# Shaping a nanobody against a bacterial immunity protein

Our target is immunity protein 10 of a polymorphic toxin system from Pseudomonadota: MMTYDLYGVECLNLVSAKAQIEALAGILFEERDSTYHGGVYYLYGDNSSEHFVLKNNIDPYDGEPVEQEFSDYPVLLYVNATGRSLELMEILKRKAGFSLLRHEVF

Our starting binder is this nanobody: QVQLQESGGGLVQAGGSLRLSCKASGITFSSVNTTWYRQAPGKERELVALILPSGSTFTVDSVKGRFTISRDNVQNTVYLEMNNLKPEDTAVYYCNADPLRRRPDYWGQGTQVTVSS

Structure prediction before any mutation:
Amino acid sequence: MMTYDLYGVECLNLVSAKAQIEALAGILFEERDSTYHGGVYYLYGDNSSEHFVLKNNIDPYDGEPVEQEFSDYPVLLYVNATGRSLELMEILKRKAGFSLLRHEVF
Amino acid sequence: QVQLQESGGGLVQAGGSLRLSCKASGITFSSVNTTWYRQAPGKERELVALILPSGSTFTVDSVKGRFTISRDNVQNTVYLEMNNLKPEDTAVYYCNADPLRRRPDYWGQGTQVTVSS
Repeated sequence: MMTYDLYGVECLNLVSAKAQIEALAGILFEERDSTYHGGVYYLYGDNSSEHFVLKNNIDPYDGEPVEQEFSDYPVLLYVNATGRSLELMEILKRKAGFSLLRHEVF
Repeated sequence: QVQLQESGGGLVQAGGSLRLSCKASGITFSSVNTTWYRQAPGKERELVALILPSGSTFTVDSVKGRFTISRDNVQNTVYLEMNNLKPEDTAVYYCNADPLRRRPDYWGQGTQVTVSS
């Protein structure tokens, strides 16, 4: 079973959030630039395994939030296809101030 | 203004069952993340179960299949149903409400659960 979690981030810009997640989760993001993802974003892993996407909550076409019901969160972290959802939840919620917004199991 | 009140704790023999309740005033559980935590003597507080506004739930592996979190929106109450209790489940159990949007969490006073062998 694989879990897909969405976290909202406040008080941190994208670069600061990247640094905190790398330290806490023991990963290294790769920087990408894509109009589809609102410009610069960060990727860890690939679609065949656990992968994180860290991006601004801005649709580059119209400037509206990508996650409209969570418009108060300027930065979003997608934790995809993970087997360690609980570990990440505890780390991110306690120390980094991330808010769990969505939790789906497939 | 916001108050969370836990109840339902007590002394129970191993293999027994308890249901904890967390009743809220000043917030609506259907709009916040609600978590049960527990803290055993000499240990750090740990997450046990979580329910999101959507109704999605999450339980830790150590209690999976034994504990169930649920919410009654009419009574504005969140429950923790605990079955097949073990001595290692002995702890003070705390209800936590996270209203999101950078607002501070709210905590209940805790309720003691003691599981005897």

Let's look at the site, numbering each chain sequentially rather than by an antibody scheme. The target offers a helix carrying Leu86, Met89, Glu90 and Lys93, a strand running from Ser99 through His103, and loops bearing the acidic Glu10 and Asp72. The nanobody lays hydrophobic CDR2 side chains across the helix and strand, while CDR3 reaches toward the loops.

Every structure and outcome here is a computer prediction, and none has been measured at the bench. Each round makes one or more replacements in the best design so far, which we call the baseline.

## Round 1: p.Asn33Tyr/p.Asp105Val

We begin with p.Asn33Tyr/p.Asp105Val, and predicted binding is sharply reduced. The binder's Asn33, in CDR1, hydrogen-bonds to the backbone of target Leu100, while Asp105, in CDR3, only grazes target Lys93. The variant cannot be placed reliably. Tyrosine may be too bulky so near the strand, but we cannot separate the two replacements.

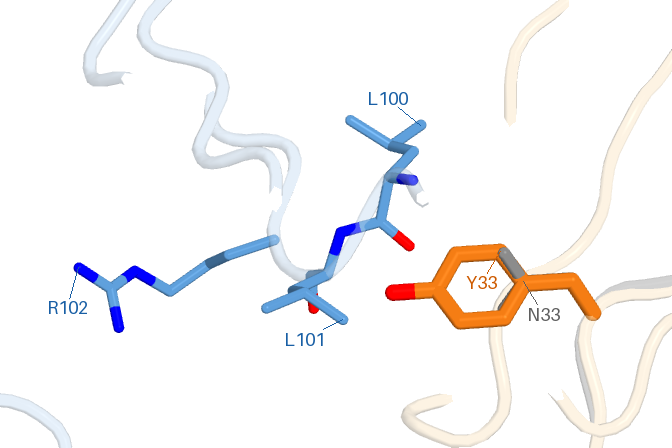
Here p.Asn33Tyr is laid onto the earlier pose, with the old side chain gray, the new one orange, and target Leu100, Leu101 and Arg102 blue. The close-ups each come from a single predicted structure, whose polar contacts are dashed; only those that persist from model to model count as bonds in the text.

## Round 2: p.Thr57Ser

With p.Thr57Ser, predicted binding is essentially unchanged. Either side chain at this CDR2 position just brushes target His103, so threonine's extra methyl group seems to matter little. We keep the starting design.

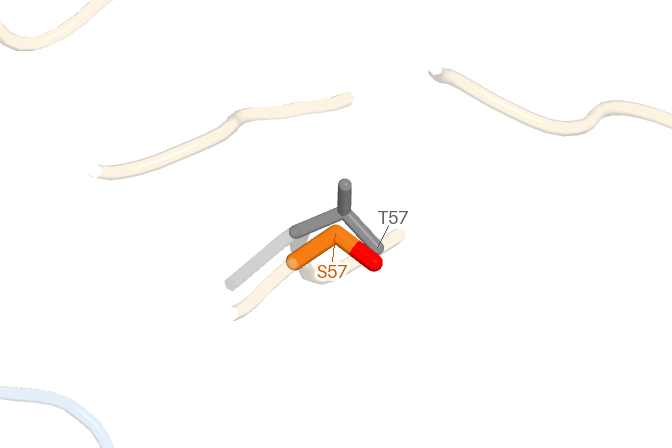
This is p.Thr57Ser, with no target residue near enough to draw.

## Round 3: p.Leu100Arg

The replacement p.Leu100Arg is expected to help, and it enters the baseline. In CDR3, leucine only skims the target. Arginine rests against target Ser99 and Leu101 and hydrogen-bonds to the backbone of target Leu100, suggesting that a long stem with a polar tip suits this strand.

Nearby contacts shift too. Target Lys93 trades its salt bridge with binder Asp98 for hydrogen bonds with binder Tyr37 and Asn96, and binder Arg101 gains a salt bridge to target Glu10.

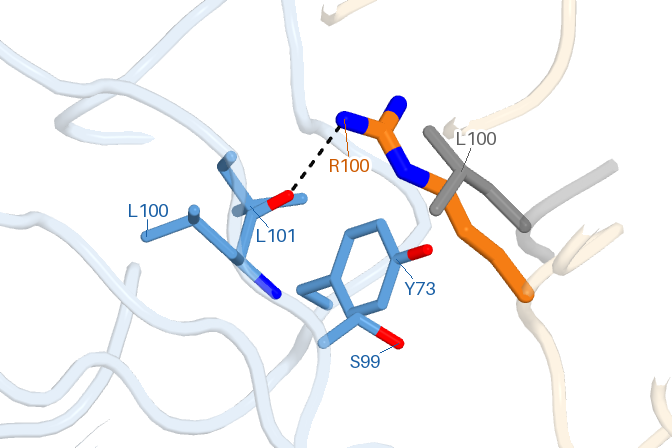
We see p.Leu100Arg beside target Tyr73, Ser99, Leu100 and Leu101.

## Round 4: p.Phe58His/p.Arg101Asn

Under p.Phe58His/p.Arg101Asn, the modelled interaction gets weaker. In CDR2, histidine gives up phenylalanine's contact with target Met89 but hydrogen-bonds to His103. In CDR3, asparagine hydrogen-bonds to target Tyr73 but loses arginine's salt bridges to Glu10 and Asp72. The missing charge is a plausible cause, though a paired change cannot establish that.

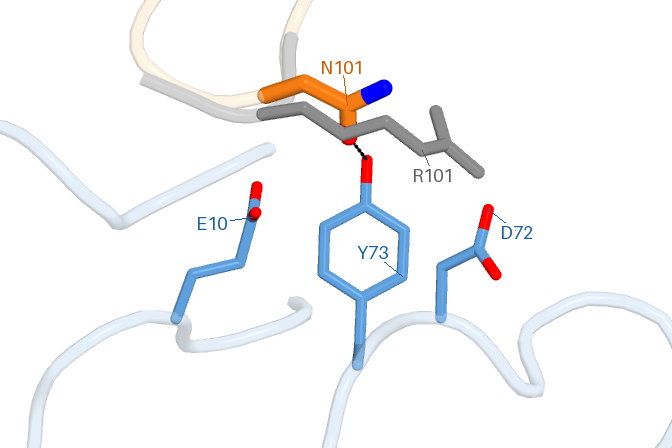
The view shows p.Arg101Asn with target Glu10, Asp72 and Tyr73.

## Round 5: p.Val32Tyr/p.Arg102Tyr

Next comes p.Val32Tyr/p.Arg102Tyr, and predicted binding is greatly improved, so we carry both forward. Position 32, in CDR1, has no lasting target contact before or after. In CDR3, Arg102 leans on target Cys11, whereas tyrosine spreads across Glu10, Cys11, Ala96 and Gly97, and its backbone hydrogen-bonds to Glu10. Binder Asp98 also recovers its salt bridge to target Lys93. The broader packing is an attractive explanation, but this result belongs to the pair.

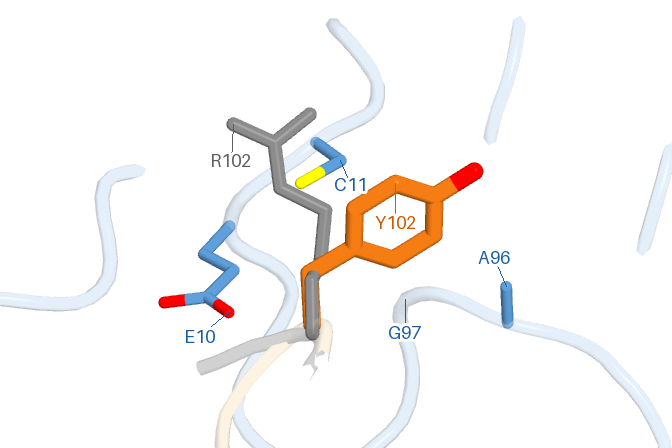
Target Glu10, Cys11, Ala96 and Gly97 surround p.Arg102Tyr.

## Round 6: p.Arg101His

The change p.Arg101His is predicted to be very harmful. The baseline's arginine forms a salt bridge with target Asp72. Histidine touches Asp72 and Tyr73 and hydrogen-bonds to Glu10 and Tyr73 on the target, but it is shorter and usually neutral. Those contacts apparently cannot make up for the lost charge pair.

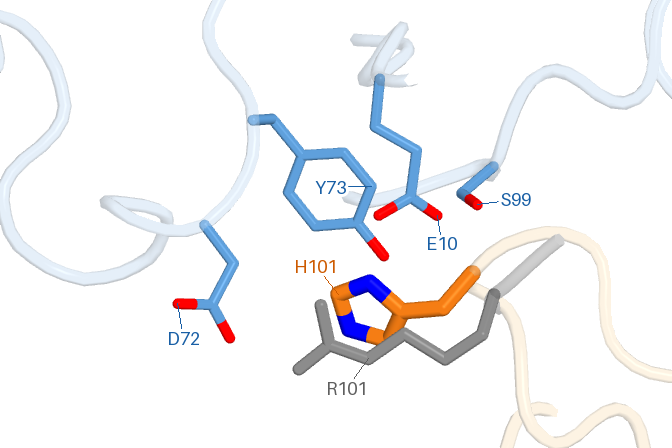
Here is p.Arg101His among target Glu10, Asp72, Tyr73 and Ser99.

## Round 7: p.Tyr102Arg

Restoring arginine with p.Tyr102Arg reduces predicted binding. The backbone hydrogen bond to target Glu10 and the contact with Cys11 survive, but packing against Glu10, Ala96 and Gly97 goes. Because binder Tyr32 stays, this isolates a benefit of Tyr102, probably from its flat ring covering the loops. The loss is milder than the gain in round 5, so Tyr32 may contribute too.

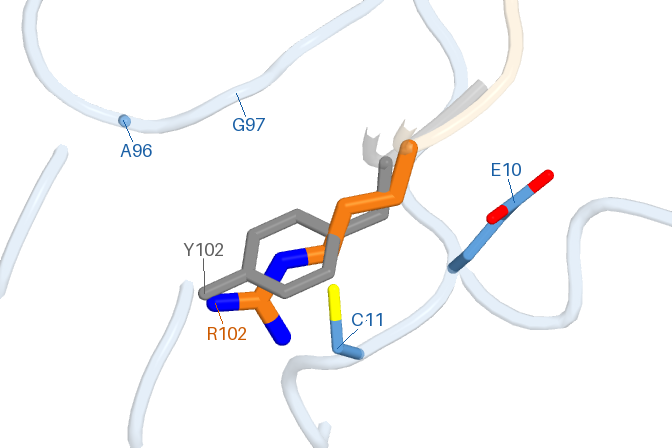
We see p.Tyr102Arg near target Glu10, Cys11, Ala96 and Gly97.

## Round 8: p.Phe58Asn/p.Arg100Leu

With p.Phe58Asn/p.Arg100Leu, the modelled interaction gets much weaker. Asparagine keeps contact with target Leu86 and His103 but loses Met89. In this baseline, binder Arg100 lies against target Leu101, and its backbone hydrogen-bonds to Tyr73 and Ser99; leucine merely rests on Ser99. Round 3 makes the leucine a likely culprit, without clearing the asparagine.

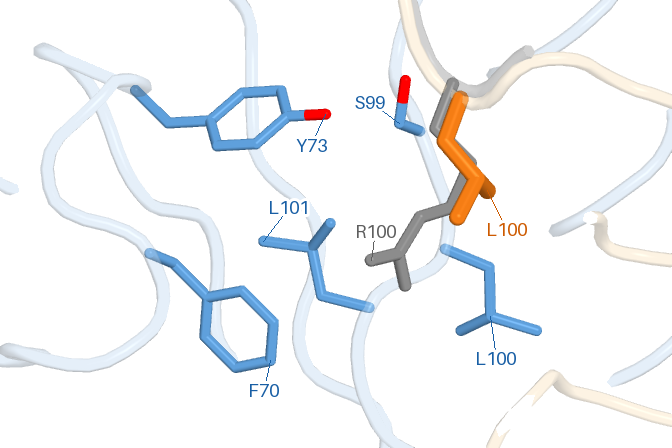
This view places p.Arg100Leu by target Phe70, Tyr73 and Ser99 to Leu101.

## Round 9: p.Arg100Ser

On its own, p.Arg100Ser is expected to hurt badly. Where arginine engages target Tyr73, Ser99 and Leu101, the serine variant has no dependable bound arrangement. Polarity alone seems insufficient, and serine presumably lacks the reach.

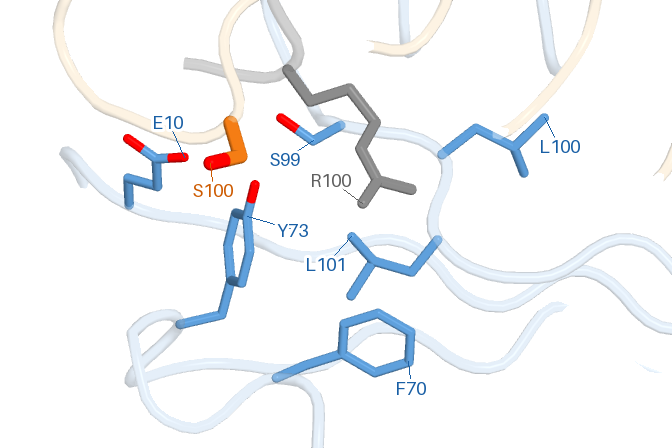
Around p.Arg100Ser are target Glu10, Phe70, Tyr73 and Ser99 to Leu101.

## Round 10: p.Leu52Ile

After p.Leu52Ile, predicted binding falls steeply. This CDR2 leucine sits against target Leu100 and Leu101, and isoleucine sits against target Leu100 and Arg102. That modest shift does not explain so large a loss. Perhaps branching closer to the backbone fits poorly against the strand.

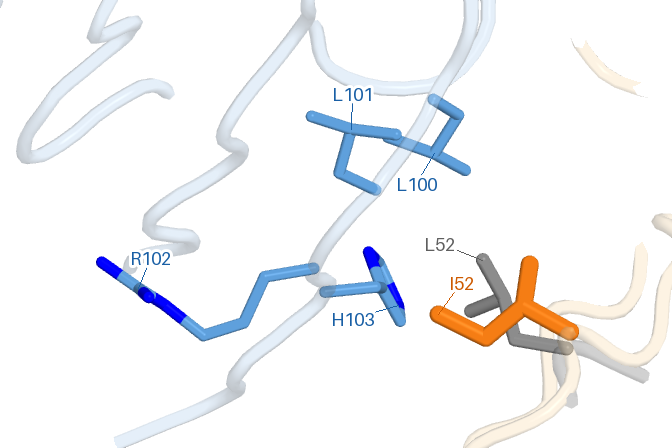
Here p.Leu52Ile faces target Leu100, Leu101, Arg102 and His103.

## Round 11: p.Arg101Gly

We turn to p.Arg101Gly, which greatly weakens the modelled interaction. Glycine removes the side chain that pairs with target Asp72, and the nanobody's placement becomes uncertain. Lost charge again fits, and a more flexible CDR3 could add to the cost.

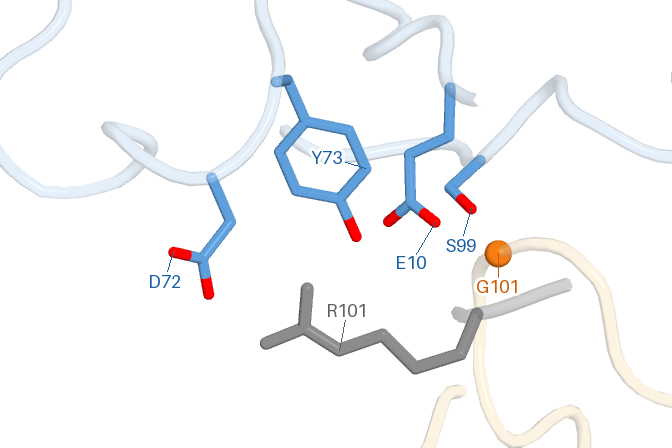
The close-up shows p.Arg101Gly with target Glu10, Asp72, Tyr73 and Ser99.

## Round 12: p.Asp98Ser

The replacement p.Asp98Ser is predicted to do severe harm. Serine cannot reproduce this CDR3 aspartate's salt bridge to target Lys93, and no trustworthy complex emerges. Remember, though, that round 3 improves while losing that bridge, so aspartate may also help shape the loop.

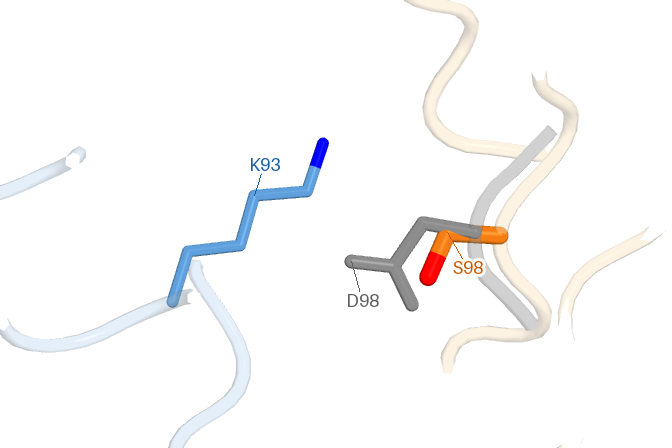
We see p.Asp98Ser opposite target Lys93.

## Round 13: p.Phe58Asp

With p.Phe58Asp, the modelled interaction gets stronger, giving us a new baseline. Aspartate gives up target Met89, keeps Leu86 and His103, and adds a hydrogen bond to His103. In the binder's framework, Tyr37 now hydrogen-bonds to target Glu90, Leu47 gains Met89, and both Leu47 and Val60 leave Leu86.

A carboxylate is a good partner for histidine, and a smaller residue may let the framework settle differently on the helix. The Tyr37 bond also appears in rounds 4 and 8, where the accompanying CDR3 replacements may mask a benefit.

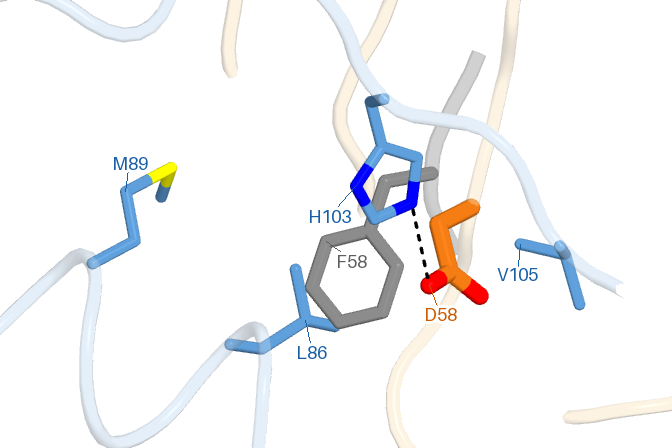
Target Leu86, Met89, His103 and Val105 frame p.Phe58Asp.

## Round 14: p.Leu50Pro/p.Arg101Pro

The pair p.Leu50Pro/p.Arg101Pro strongly reduces predicted binding. In CDR2, Pro50 keeps leucine's contact with target Met89 and adds Leu86. Pro101 loses arginine's hold on target Asp72 and Tyr73, and neighbouring binder Arg100 loses its hydrogen bonds to the target. Proline's rigid backbone may distort CDR3, although either replacement could contribute.

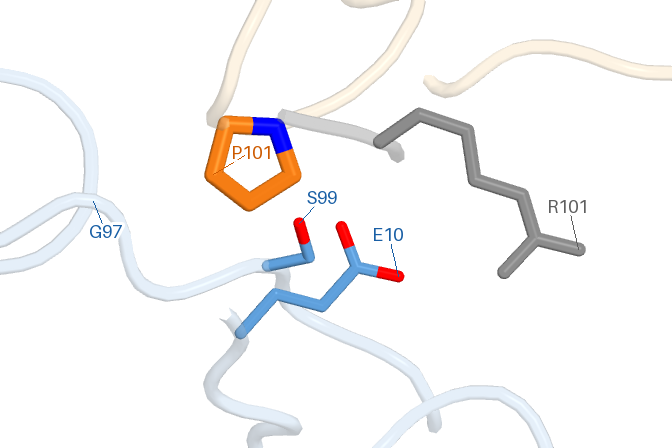
With the old binder laid onto the new pose, p.Arg101Pro appears near target Glu10, Gly97 and Ser99.

## Round 15: p.Ser56Arg

Now take p.Ser56Arg, which is expected to hurt. This CDR2 serine hydrogen-bonds to the backbone of target His103. Arginine keeps that bond and adds packing on the same residue, so the contacts leave the loss unexplained. Confining a long, charged side chain here may carry a cost.

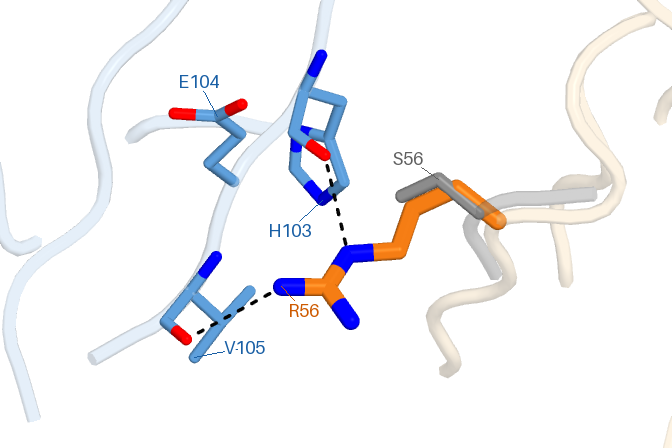
Here is p.Ser56Arg alongside target His103, Glu104 and Val105.

## Round 16: p.Leu52Tyr

For p.Leu52Tyr, predicted binding is far below the baseline's. Leucine nestles against target Leu100, Arg102 and His103, while the tyrosine variant finds no convincing position. Taken with the isoleucine result, this suggests a spot that is selective about shape as well as size.

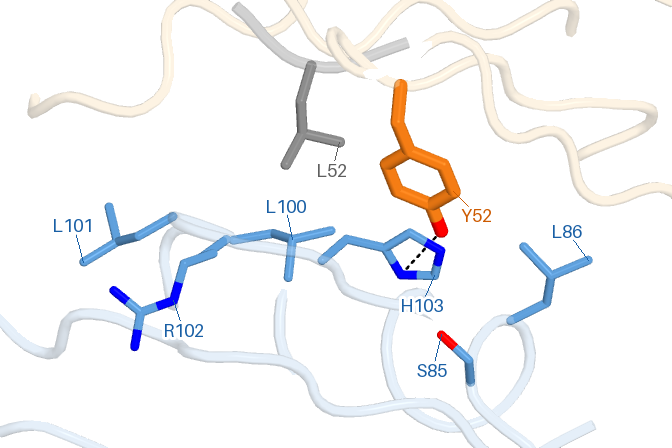
We see p.Leu52Tyr with target Ser85, Leu86 and Leu100 to His103.

## Round 17: p.Arg101Leu

Making p.Arg101Leu leaves the modelled interaction much weaker. Arginine's salt bridge to target Asp72 and its hydrogen bond and packing with Tyr73 give way to simple contact with Glu10. A hydrocarbon side chain seems a poor match for these acidic loops.

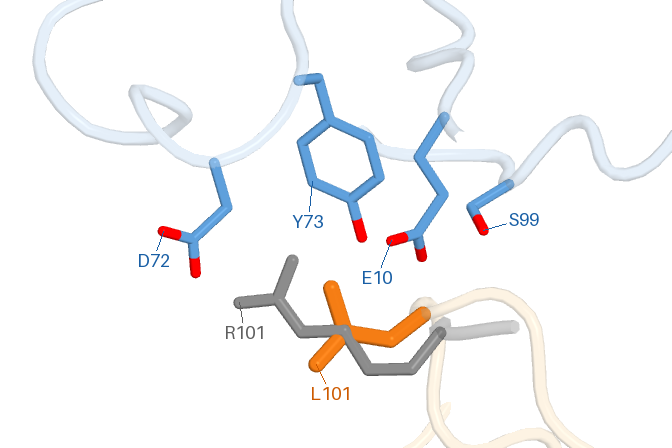
Target Glu10, Asp72, Tyr73 and Ser99 are drawn around p.Arg101Leu.

## Round 18: p.Arg100Gln

The change p.Arg100Gln is predicted to be harmful. Glutamine hydrogen-bonds to target Tyr73, Ser99 and the backbone of Leu100, but loses arginine's packing and hydrogen bond with target Leu101. Target Glu10 gains a salt bridge with binder Arg101 and loses its bond to the backbone of binder Tyr102. The setback is milder than serine's, perhaps because a longer polar side chain does part of arginine's job.

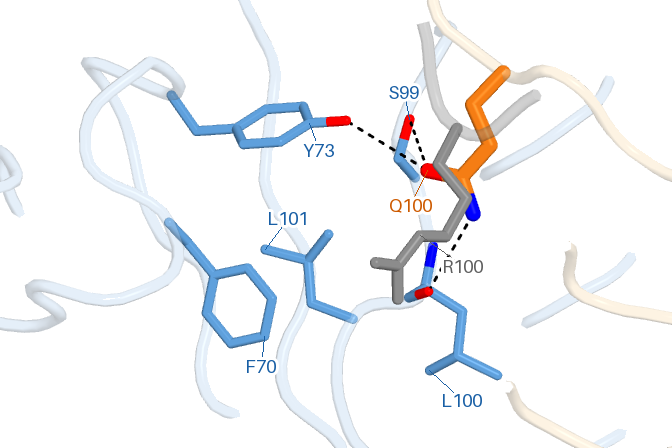
This is p.Arg100Gln beside target Phe70, Tyr73 and Ser99 to Leu101.

## Round 19: p.Ser56Trp/p.Arg100Tyr

With p.Ser56Trp/p.Arg100Tyr, predicted binding is heavily reduced. Both original residues hydrogen-bond to the target strand's backbone, Ser56 at His103 and Arg100 at Leu101. The variant's pose is too uncertain to read. Bulky rings may crowd the strand, but we cannot tell which matters more.

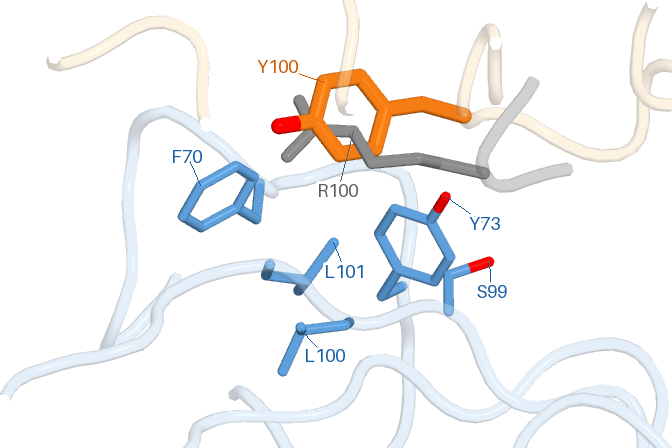
The view shows p.Arg100Tyr near target Phe70, Tyr73 and Ser99 to Leu101.

## What this target wants from a binder

The best design overall comes from round 13: QVQLQESGGGLVQAGGSLRLSCKASGITFSSYNTTWYRQAPGKERELVALILPSGSTDTVDSVKGRFTISRDNVQNTVYLEMNNLKPEDTAVYYCNADPRRYRPDYWGQGTQVTVSS

It carries p.Val32Tyr/p.Phe58Asp/p.Leu100Arg/p.Arg102Tyr. Its predicted binding is greatly improved over the start, and its interface is modelled with confidence.

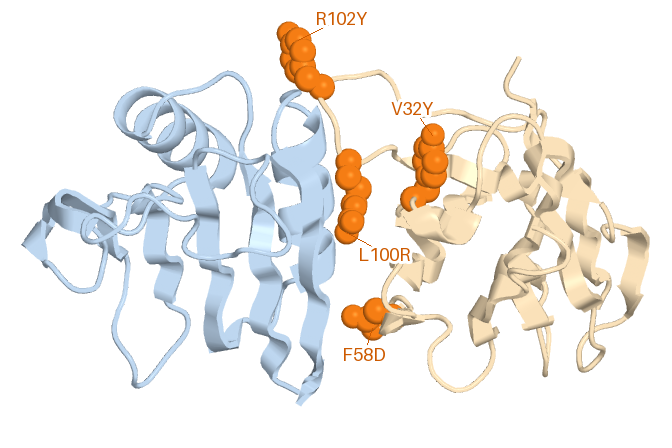
The whole final complex shows the target in pale blue, the binder in pale orange, and the side chains that differ from the start as orange spheres.

In CDR3, the predictions favor arginine at 100 to reach along the target strand, arginine at 101 to pair with target Asp72, and tyrosine at 102 to cover the loops around target Cys11 and Ala96. They also favor aspartate at 98, which joins binder Asp105 in pairing with target Lys93.

In CDR2, they favor leucine at 52 against the strand, a small serine at 56, and aspartate at 58 beside target His103. Binder Asn33 bonds to the strand's backbone, while Tyr37, Leu47 and Leu50 meet the helix, though none of these is tested alone.

The predictions argue against removing the charge at binder positions 98, 100 or 101, altering leucine's shape at 52, or putting a large residue at 56. Extra contacts alone are a poor guide: the favored design brings matching charges to the target's charged residues, hydrogen bonds to its strand, and closely fitting side chains in between.